The target was a HIT domain-containing protein from Streptococcus.

Target sequence: MTCIFCSLLDSDQIASSDYFFAVWDIDPIQEGHLLVISKRHCMSISELSNMEKLDLINFQSELIEKMELHSEILGITIASNNGKVMDDGTHFHSHLIPRYANDGFWEAINVDLKSFPRDKFESIIKSDLNG

Starting binder sequence: MTIAELEKQLEFFERALAELIEADKDNGLASINSKVTVPVEGTGERFTRRQVAYMIRDLEREIEAKRNQ

Predicted starting complex, target first:
């Protein structure tokens, strides 16, 4: 299966920036759920260039401001999968999810706890800062 | 493909979407990044919910385009 986001038509785009475009999520979890999708095929925010990273933040900020003009929206939750957790057959995309009073968003999350090697991770970060 | 053949494919994907929605009904936000797949008749492949949603839209657009020729 090829990447579905590489095949999206310009007619689906409700807005665009230099490096990104916005579409309505085709299977939304909430009214007003947008996707901000990279024009280039990549699989993580860490693969974005500095220009792409800046453009992403600016584009999302503008969309958030416009969405908040709707008085019932309390704010926007932004989420993106990066790496192997990316939805199969897609590329980098950010979910902009409008939040409403008592919407149950955080209550719907249920995860199995995993272990994480915090001491090793901290050592890697401190080594880079001191090196 | 003819319109009739495309409409048959569309029916298969619509059934698959219903299966995928049922599979995720109790999983809260699972639809946002569901890894569940189902086989789609006539394709020999398995598809996620998001993939099925886009296949349905693409088929609908192709059918409409052929009707306008």
């Amino acid at each position: 299966m090829t990447c579905i986001f590489c095949s999206l038509l310009d007619s689906d785009q409700i807005a665009s920036s230099d490096y990104f475009f916005a579409v309505w999520d085709i299977d939304p979890i909430q009214e007003g759920h947008l996707l901000v999708i990279s024009k280039r095929h990549c699989m993580s925010i860490s693969e974005l260039s500095n220009m792409e990273k800046l453009d992403l933040i600016n584009f999302q900020s503008e969309l958030i401001e416009k969405m908040e003009l709707h008085s019932e929206i309390l704010g926007i939750t932004i989420a993106s999968n990066n790496g192997k957790v990316m939805d199969d057959g897609t590329h980098f995309h950010s979910h902009l999810i409008p939040r409403y009073a008592n919407d149950g968003f955080w209550e719907a999350i249920n995860v199995d706890l995993k272990s994480f090697p915090r001491d090793k991770f901290e050592s890697i970060i401190k080594s880079d800062l001191n090196g | 493909m003819t319109i009739a053949e495309l409409e048959k494919q569309l029916e298969f994907f619509e059934r698959a979407l219903a299966e995928l929605i049922e599979a995720d009904k109790d999983n809260g936000l699972a639809s946002i990044n569901s890894k569940v797949t189902v086989p789609v008749e006539g394709t020999g492949e398995r598809f996620t919910r998001r993939q099925v949603a886009y296949m349905i839209r693409d088929l609908e657009r192709e059918i409409e385009a052929k009707r306008n020729q």

All structures and mutation effects described here were computed, and none was measured in an experiment.

The first design carried Gln51Asn in the binder's second helix, where the glutamine lay against target Met1. Predicted affinity hardly moved, and the starting binder remained the parent sequence. The shorter amide still reached Met1, and binder Arg50 picked up target Phe5 with no evident benefit.

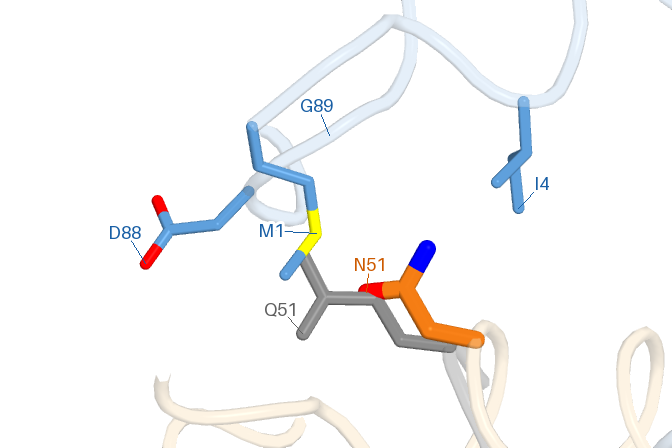
Gln51Asn with target Met1, Ile4, Asp88 and Gly89, showing the old side chain in gray, the new one in orange and target residues in blue. The close-ups each come from a single predicted structure, whose polar contacts are dashed; a bond that most other predictions lack is treated as absent in the text.

Gln51Leu replaced the same Met1-contacting glutamine with a hydrophobic residue. Computed binding stayed about level, so the mutation was not kept. Leucine touched target Ile4 as well as Met1, while binder Ser31 hydrogen-bonded to target Asp25 and binder Arg50 again met Phe5. Position 51 seemed to accept polar and nonpolar side chains alike.

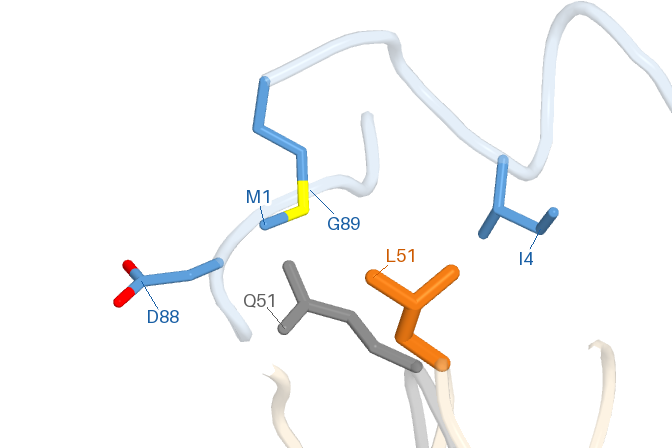
Gln51Leu beside target Met1, Ile4, Asp88 and Gly89.

Leu29Met altered a binder loop residue that rested on target Phe105, Ala108 and Ile109. Predicted affinity rose sharply, and this design became the parent sequence. Methionine kept those contacts and added target Ile29, and the Arg50 contact with Phe5 appeared here too. The longer, flexible side chain probably fitted this hydrophobic patch more completely than branched leucine had.

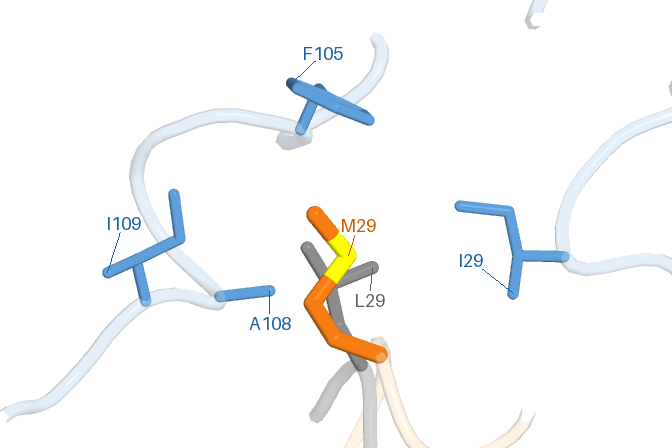
Leu29Met among target Ile29, Phe105, Ala108 and Ile109.

Asp58Phe changed a second-helix residue that had no persistent contact with the target. The modelled interaction got much weaker, and the aspartate was retained. Phenylalanine found no partner either, and binder Arg50 lost target Phe5. That contact had mattered little before, so the interface offered no good explanation for so large a drop.

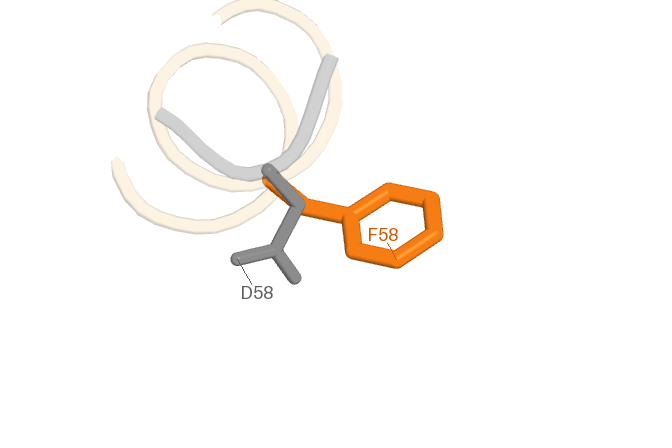
Asp58Phe, with no target residue near enough to be drawn.

In the binder loop, Ser31Pro replaced a serine that leaned on target Asp27 and hydrogen-bonded to its backbone. Computed binding went down steeply, leaving the parent sequence unchanged. Proline touched target Ile29 instead, while binder Met29 came away from target Ile29, Phe105 and Ala108. With these neighbors, the rigid ring may have bent the loop and drawn the methionine off its patch.

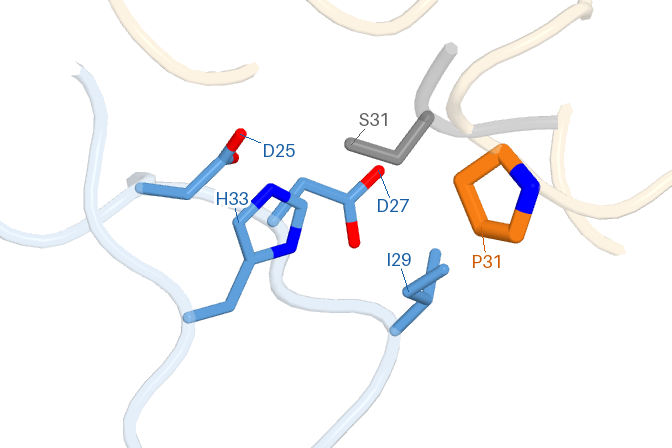
Ser31Pro near target Asp25, Asp27, Ile29 and His33.

Lys35Glu/Glu45Asp/Arg61Ser changed three charged binder residues. Lys35 had formed a salt bridge with target Asp88 and a hydrogen bond to the Met86 backbone, Glu45 had grazed Met1, and Arg61 had paired with Asp12. Predicted affinity fell a long way, and the design was dropped. It could not be placed reliably on the target, so its contacts were unknown. Losing positive charges that faced aspartates was a plausible cause, although no single mutation could be blamed.

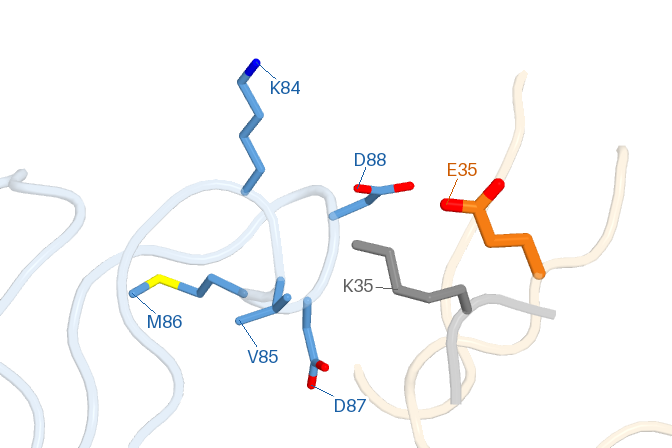
Lys35Glu, laid onto the earlier design's pose, with target Lys84, Val85, Met86, Asp87 and Asp88.

Gly28Pro/Ser31Pro/Asn33Gly reworked the loop around binder Met29. In the parent sequence, Gly28 only brushed target Ile29 and Ala108, Ser31 held Asp27, and Asn33 had no lasting contact. The modelled interaction got stronger, and all three mutations were carried forward. Binder Pro28 settled on target Ala108, Pro31 lay against target Asp27, Pro28 and Ile29, and Gly33 skimmed Asn81 and Asp87. Binder Ile32 gained target Ile97, while Arg50 lost Phe5.

Ser31Pro had been expected to hurt by itself, so its effect apparently depended on the rest of the loop. The prolines may have fixed a useful shape that the flexible glycine made accessible, but the individual contributions were not separated.

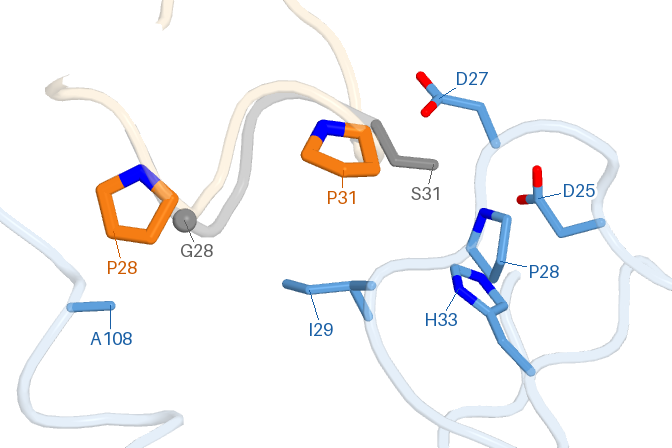
Ser31Pro and Gly28Pro with target Asp25, Asp27, Pro28, Ile29, His33 and Ala108.

Met29Val shortened the binder side chain that spanned target Ile29, Phe105, Ala108 and Ile109. Predicted affinity decreased, and methionine stayed. Valine reached only Ile29. Together with the leucine result, this suggested that the position needed enough length to cover the whole patch, and that hydrophobicity alone was insufficient.

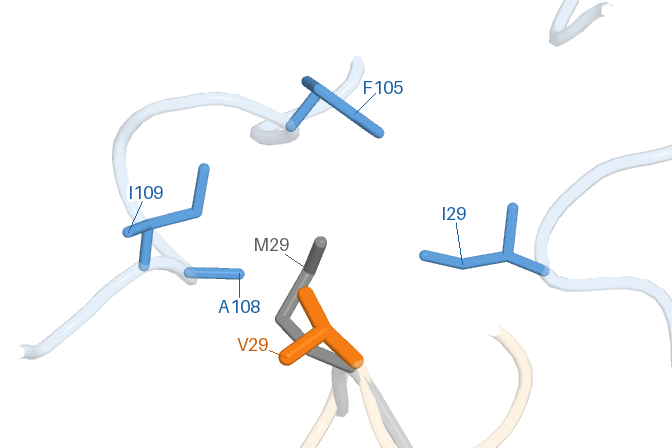
Met29Val facing target Ile29, Phe105, Ala108 and Ile109.

Glu45Lys reversed the charge of a binder loop residue at the fringe of target Met1. Computed binding was essentially unchanged, as was the parent sequence. The lysine made no stable contact, and binder Lys35 stopped resting on target Val85. Charge probably mattered little at this peripheral position.

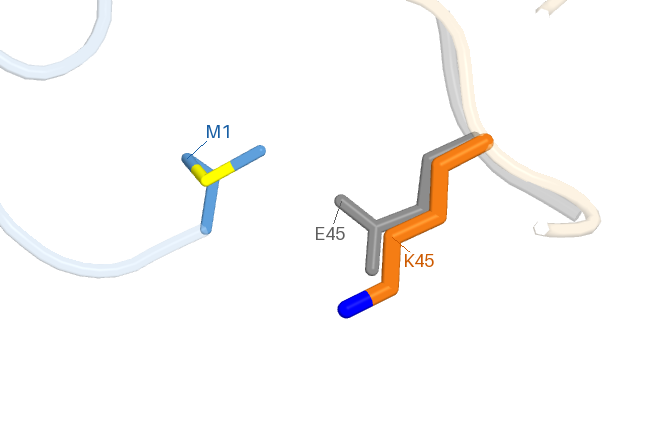
Glu45Lys next to target Met1.

Lys35Val replaced a binder lysine that hydrogen-bonded to the backbone of target Lys84 and Met86, lay on Val85 and formed a salt bridge with Asp88. The mutation was predicted to hurt and was discarded. Valine held none of these contacts, presumably because it lacked both the reach and the charged amino group that suited this target loop.

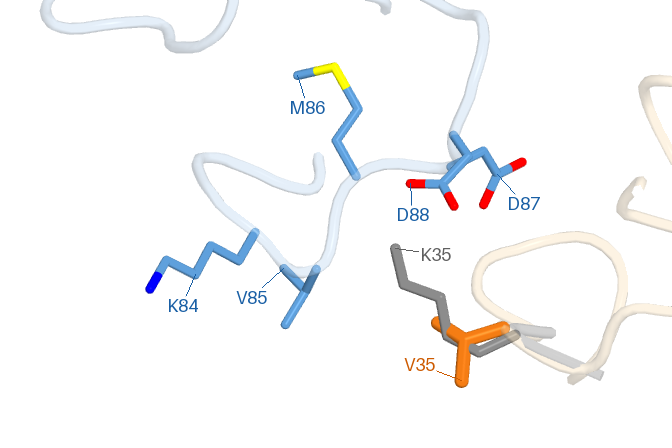
Lys35Val alongside target Lys84, Val85, Met86, Asp87 and Asp88.

Arg61His changed a second-helix arginine that was salt-bridged to target Asp12. Predicted affinity fell, so the arginine was kept. Histidine made no consistent contact with the target. Being shorter and mostly uncharged at neutral pH, it was probably a poor partner for the aspartate.

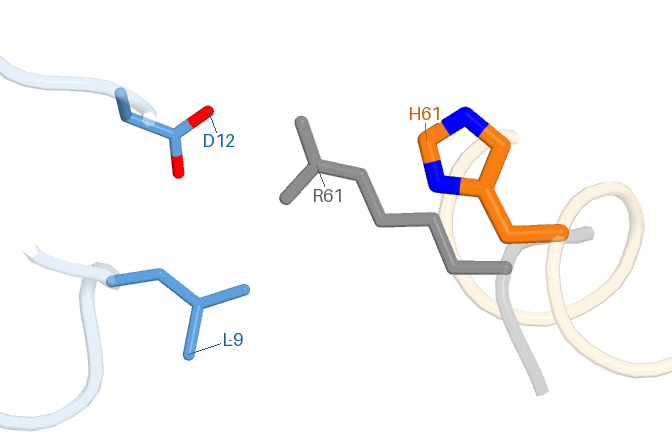
Arg61His with target Leu9 and Asp12.

One helical turn earlier, Arg57Lys replaced another partner of target Asp12, which also lay against Ile26. The modelled interaction got weaker, and the parent sequence stood. Lysine kept both contacts, and binder Arg61 even gained target Leu9, so the contacts did not explain the decline. Arginine's broad guanidinium group may have engaged the carboxylate better than a single amino group could.

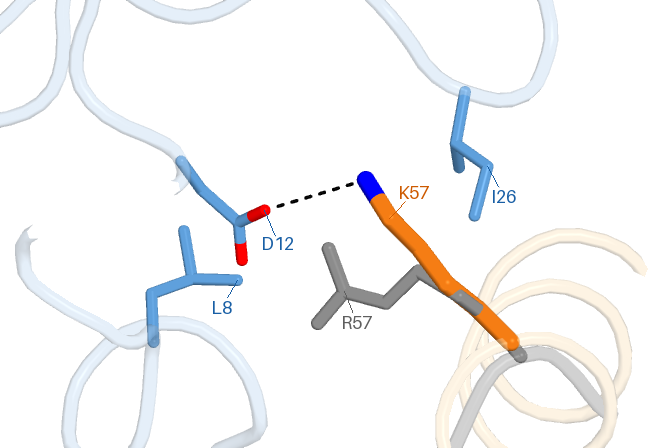
Arg57Lys near target Leu8, Asp12 and Ile26.

Arg46Pro altered a binder loop residue with no regular target contact. Computed binding went down, and the mutation was not adopted. Proline also stayed clear of the target, leaving the cause uncertain. It may have constrained the backbone next to binder Phe47, which rested on target Met1.

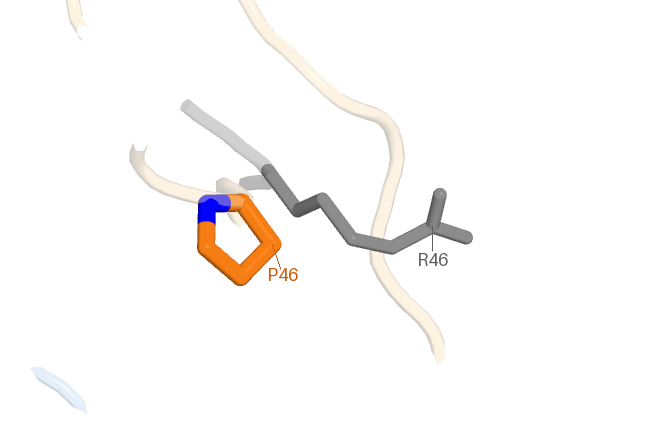
Arg46Pro, with no target residue within drawing range.

Arg50Lys changed a second-helix arginine that sat on target Ile4 and formed salt bridges with Asp25 and Asp87. Predicted affinity decreased, and arginine remained. Lysine preserved these interactions and also pressed against Asp87, so no lost contact accounted for the result. A guanidinium group, which donates hydrogen bonds in several directions, probably served both aspartates better.

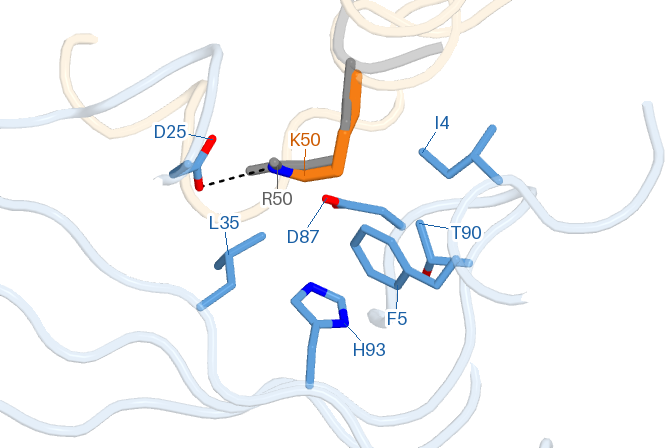
Arg50Lys among target Ile4, Phe5, Asp25, Leu35, Asp87, Thr90 and His93.

Glu45Asp/Arg46Tyr/Arg50Lys combined that mutation with changes to binder Glu45, which grazed target Met1, and Arg46, which had no steady partner. The modelled interaction weakened, and the design was set aside. Neither Asp45 nor Tyr46 engaged the target. Lys50 still touched Ile4 and Asp87, but kept a salt bridge only to Asp25. Since Arg50Lys alone had lowered computed binding, it could have accounted for this result, and the other mutations evidently did not compensate.

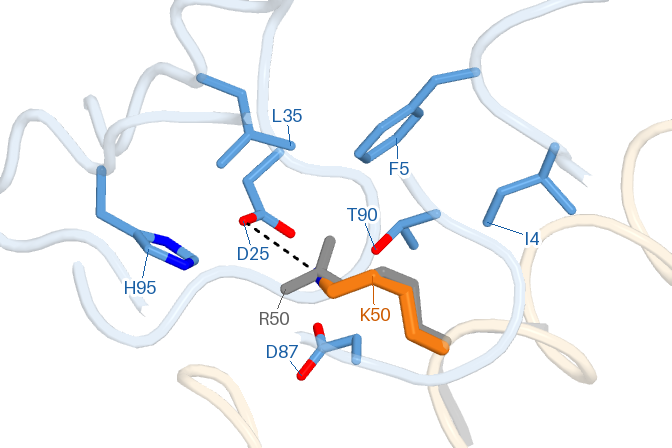
Arg50Lys in the triple mutant, with target Ile4, Phe5, Asp25, Leu35, Asp87, Thr90 and His95.

Ala53Leu enlarged a small second-helix residue that touched target Ile26. Predicted affinity increased, and the mutation joined the parent sequence. Leucine kept Ile26 and extended to target Asp27, probably filling space that alanine had left open and burying more nonpolar surface.

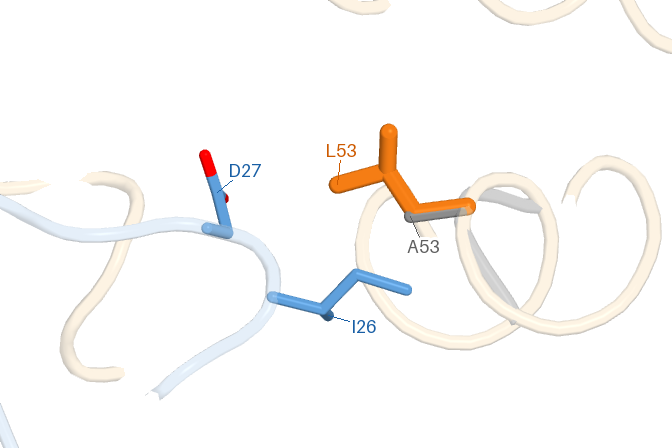
Ala53Leu against target Ile26 and Asp27.

The best design overall therefore carried Gly28Pro/Leu29Met/Ser31Pro/Asn33Gly/Ala53Leu. Its predicted affinity was far above that of the starting binder, and its interface was modelled with confidence.

Final binder sequence: MTIAELEKQLEFFERALAELIEADKDNPMAPIGSKVTVPVEGTGERFTRRQVLYMIRDLEREIEAKRNQ

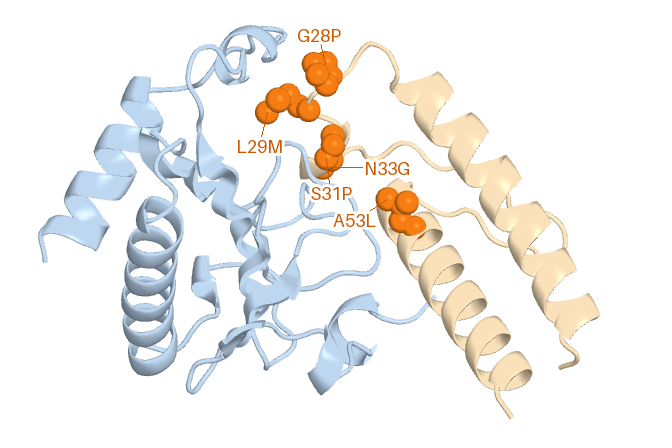
The final complex, with the target in pale blue, the binder in pale orange and the side chains that differ from the start as orange spheres.

Against this target, the predictions favored close hydrophobic packing combined with long, positively charged side chains. In the binder loop, position 29 did best with methionine spanning target Ile29, Phe105, Ala108 and Ile109, and binder Ile32 covered target Ile29, His95 and Ile97. Pro28, Pro31 and Gly33 were favored as a set. On the second helix, leucine was preferred to alanine at position 53, over target Ile26 and Asp27.

The target's aspartates called for basic partners: binder Lys35 for Asp88, Arg50 for Asp25 and Asp87, and Arg57 and Arg61 for Asp12. Binder Phe47 on target Met1, Arg49 on Asp27, and Tyr54 on Ile4, Phe5, Leu8 and Ile26 also belonged to the interface, although they were never varied. Position 51 tolerated asparagine or leucine, and position 45 tolerated lysine.

The predictions argued against shortening residue 29, removing the positive charge at 35 or 61, exchanging arginine for lysine at 50 or 57, and introducing Pro31 without the accompanying loop mutations. They also disfavored proline at 46 and phenylalanine at 58, even though neither position made steady contact with the target.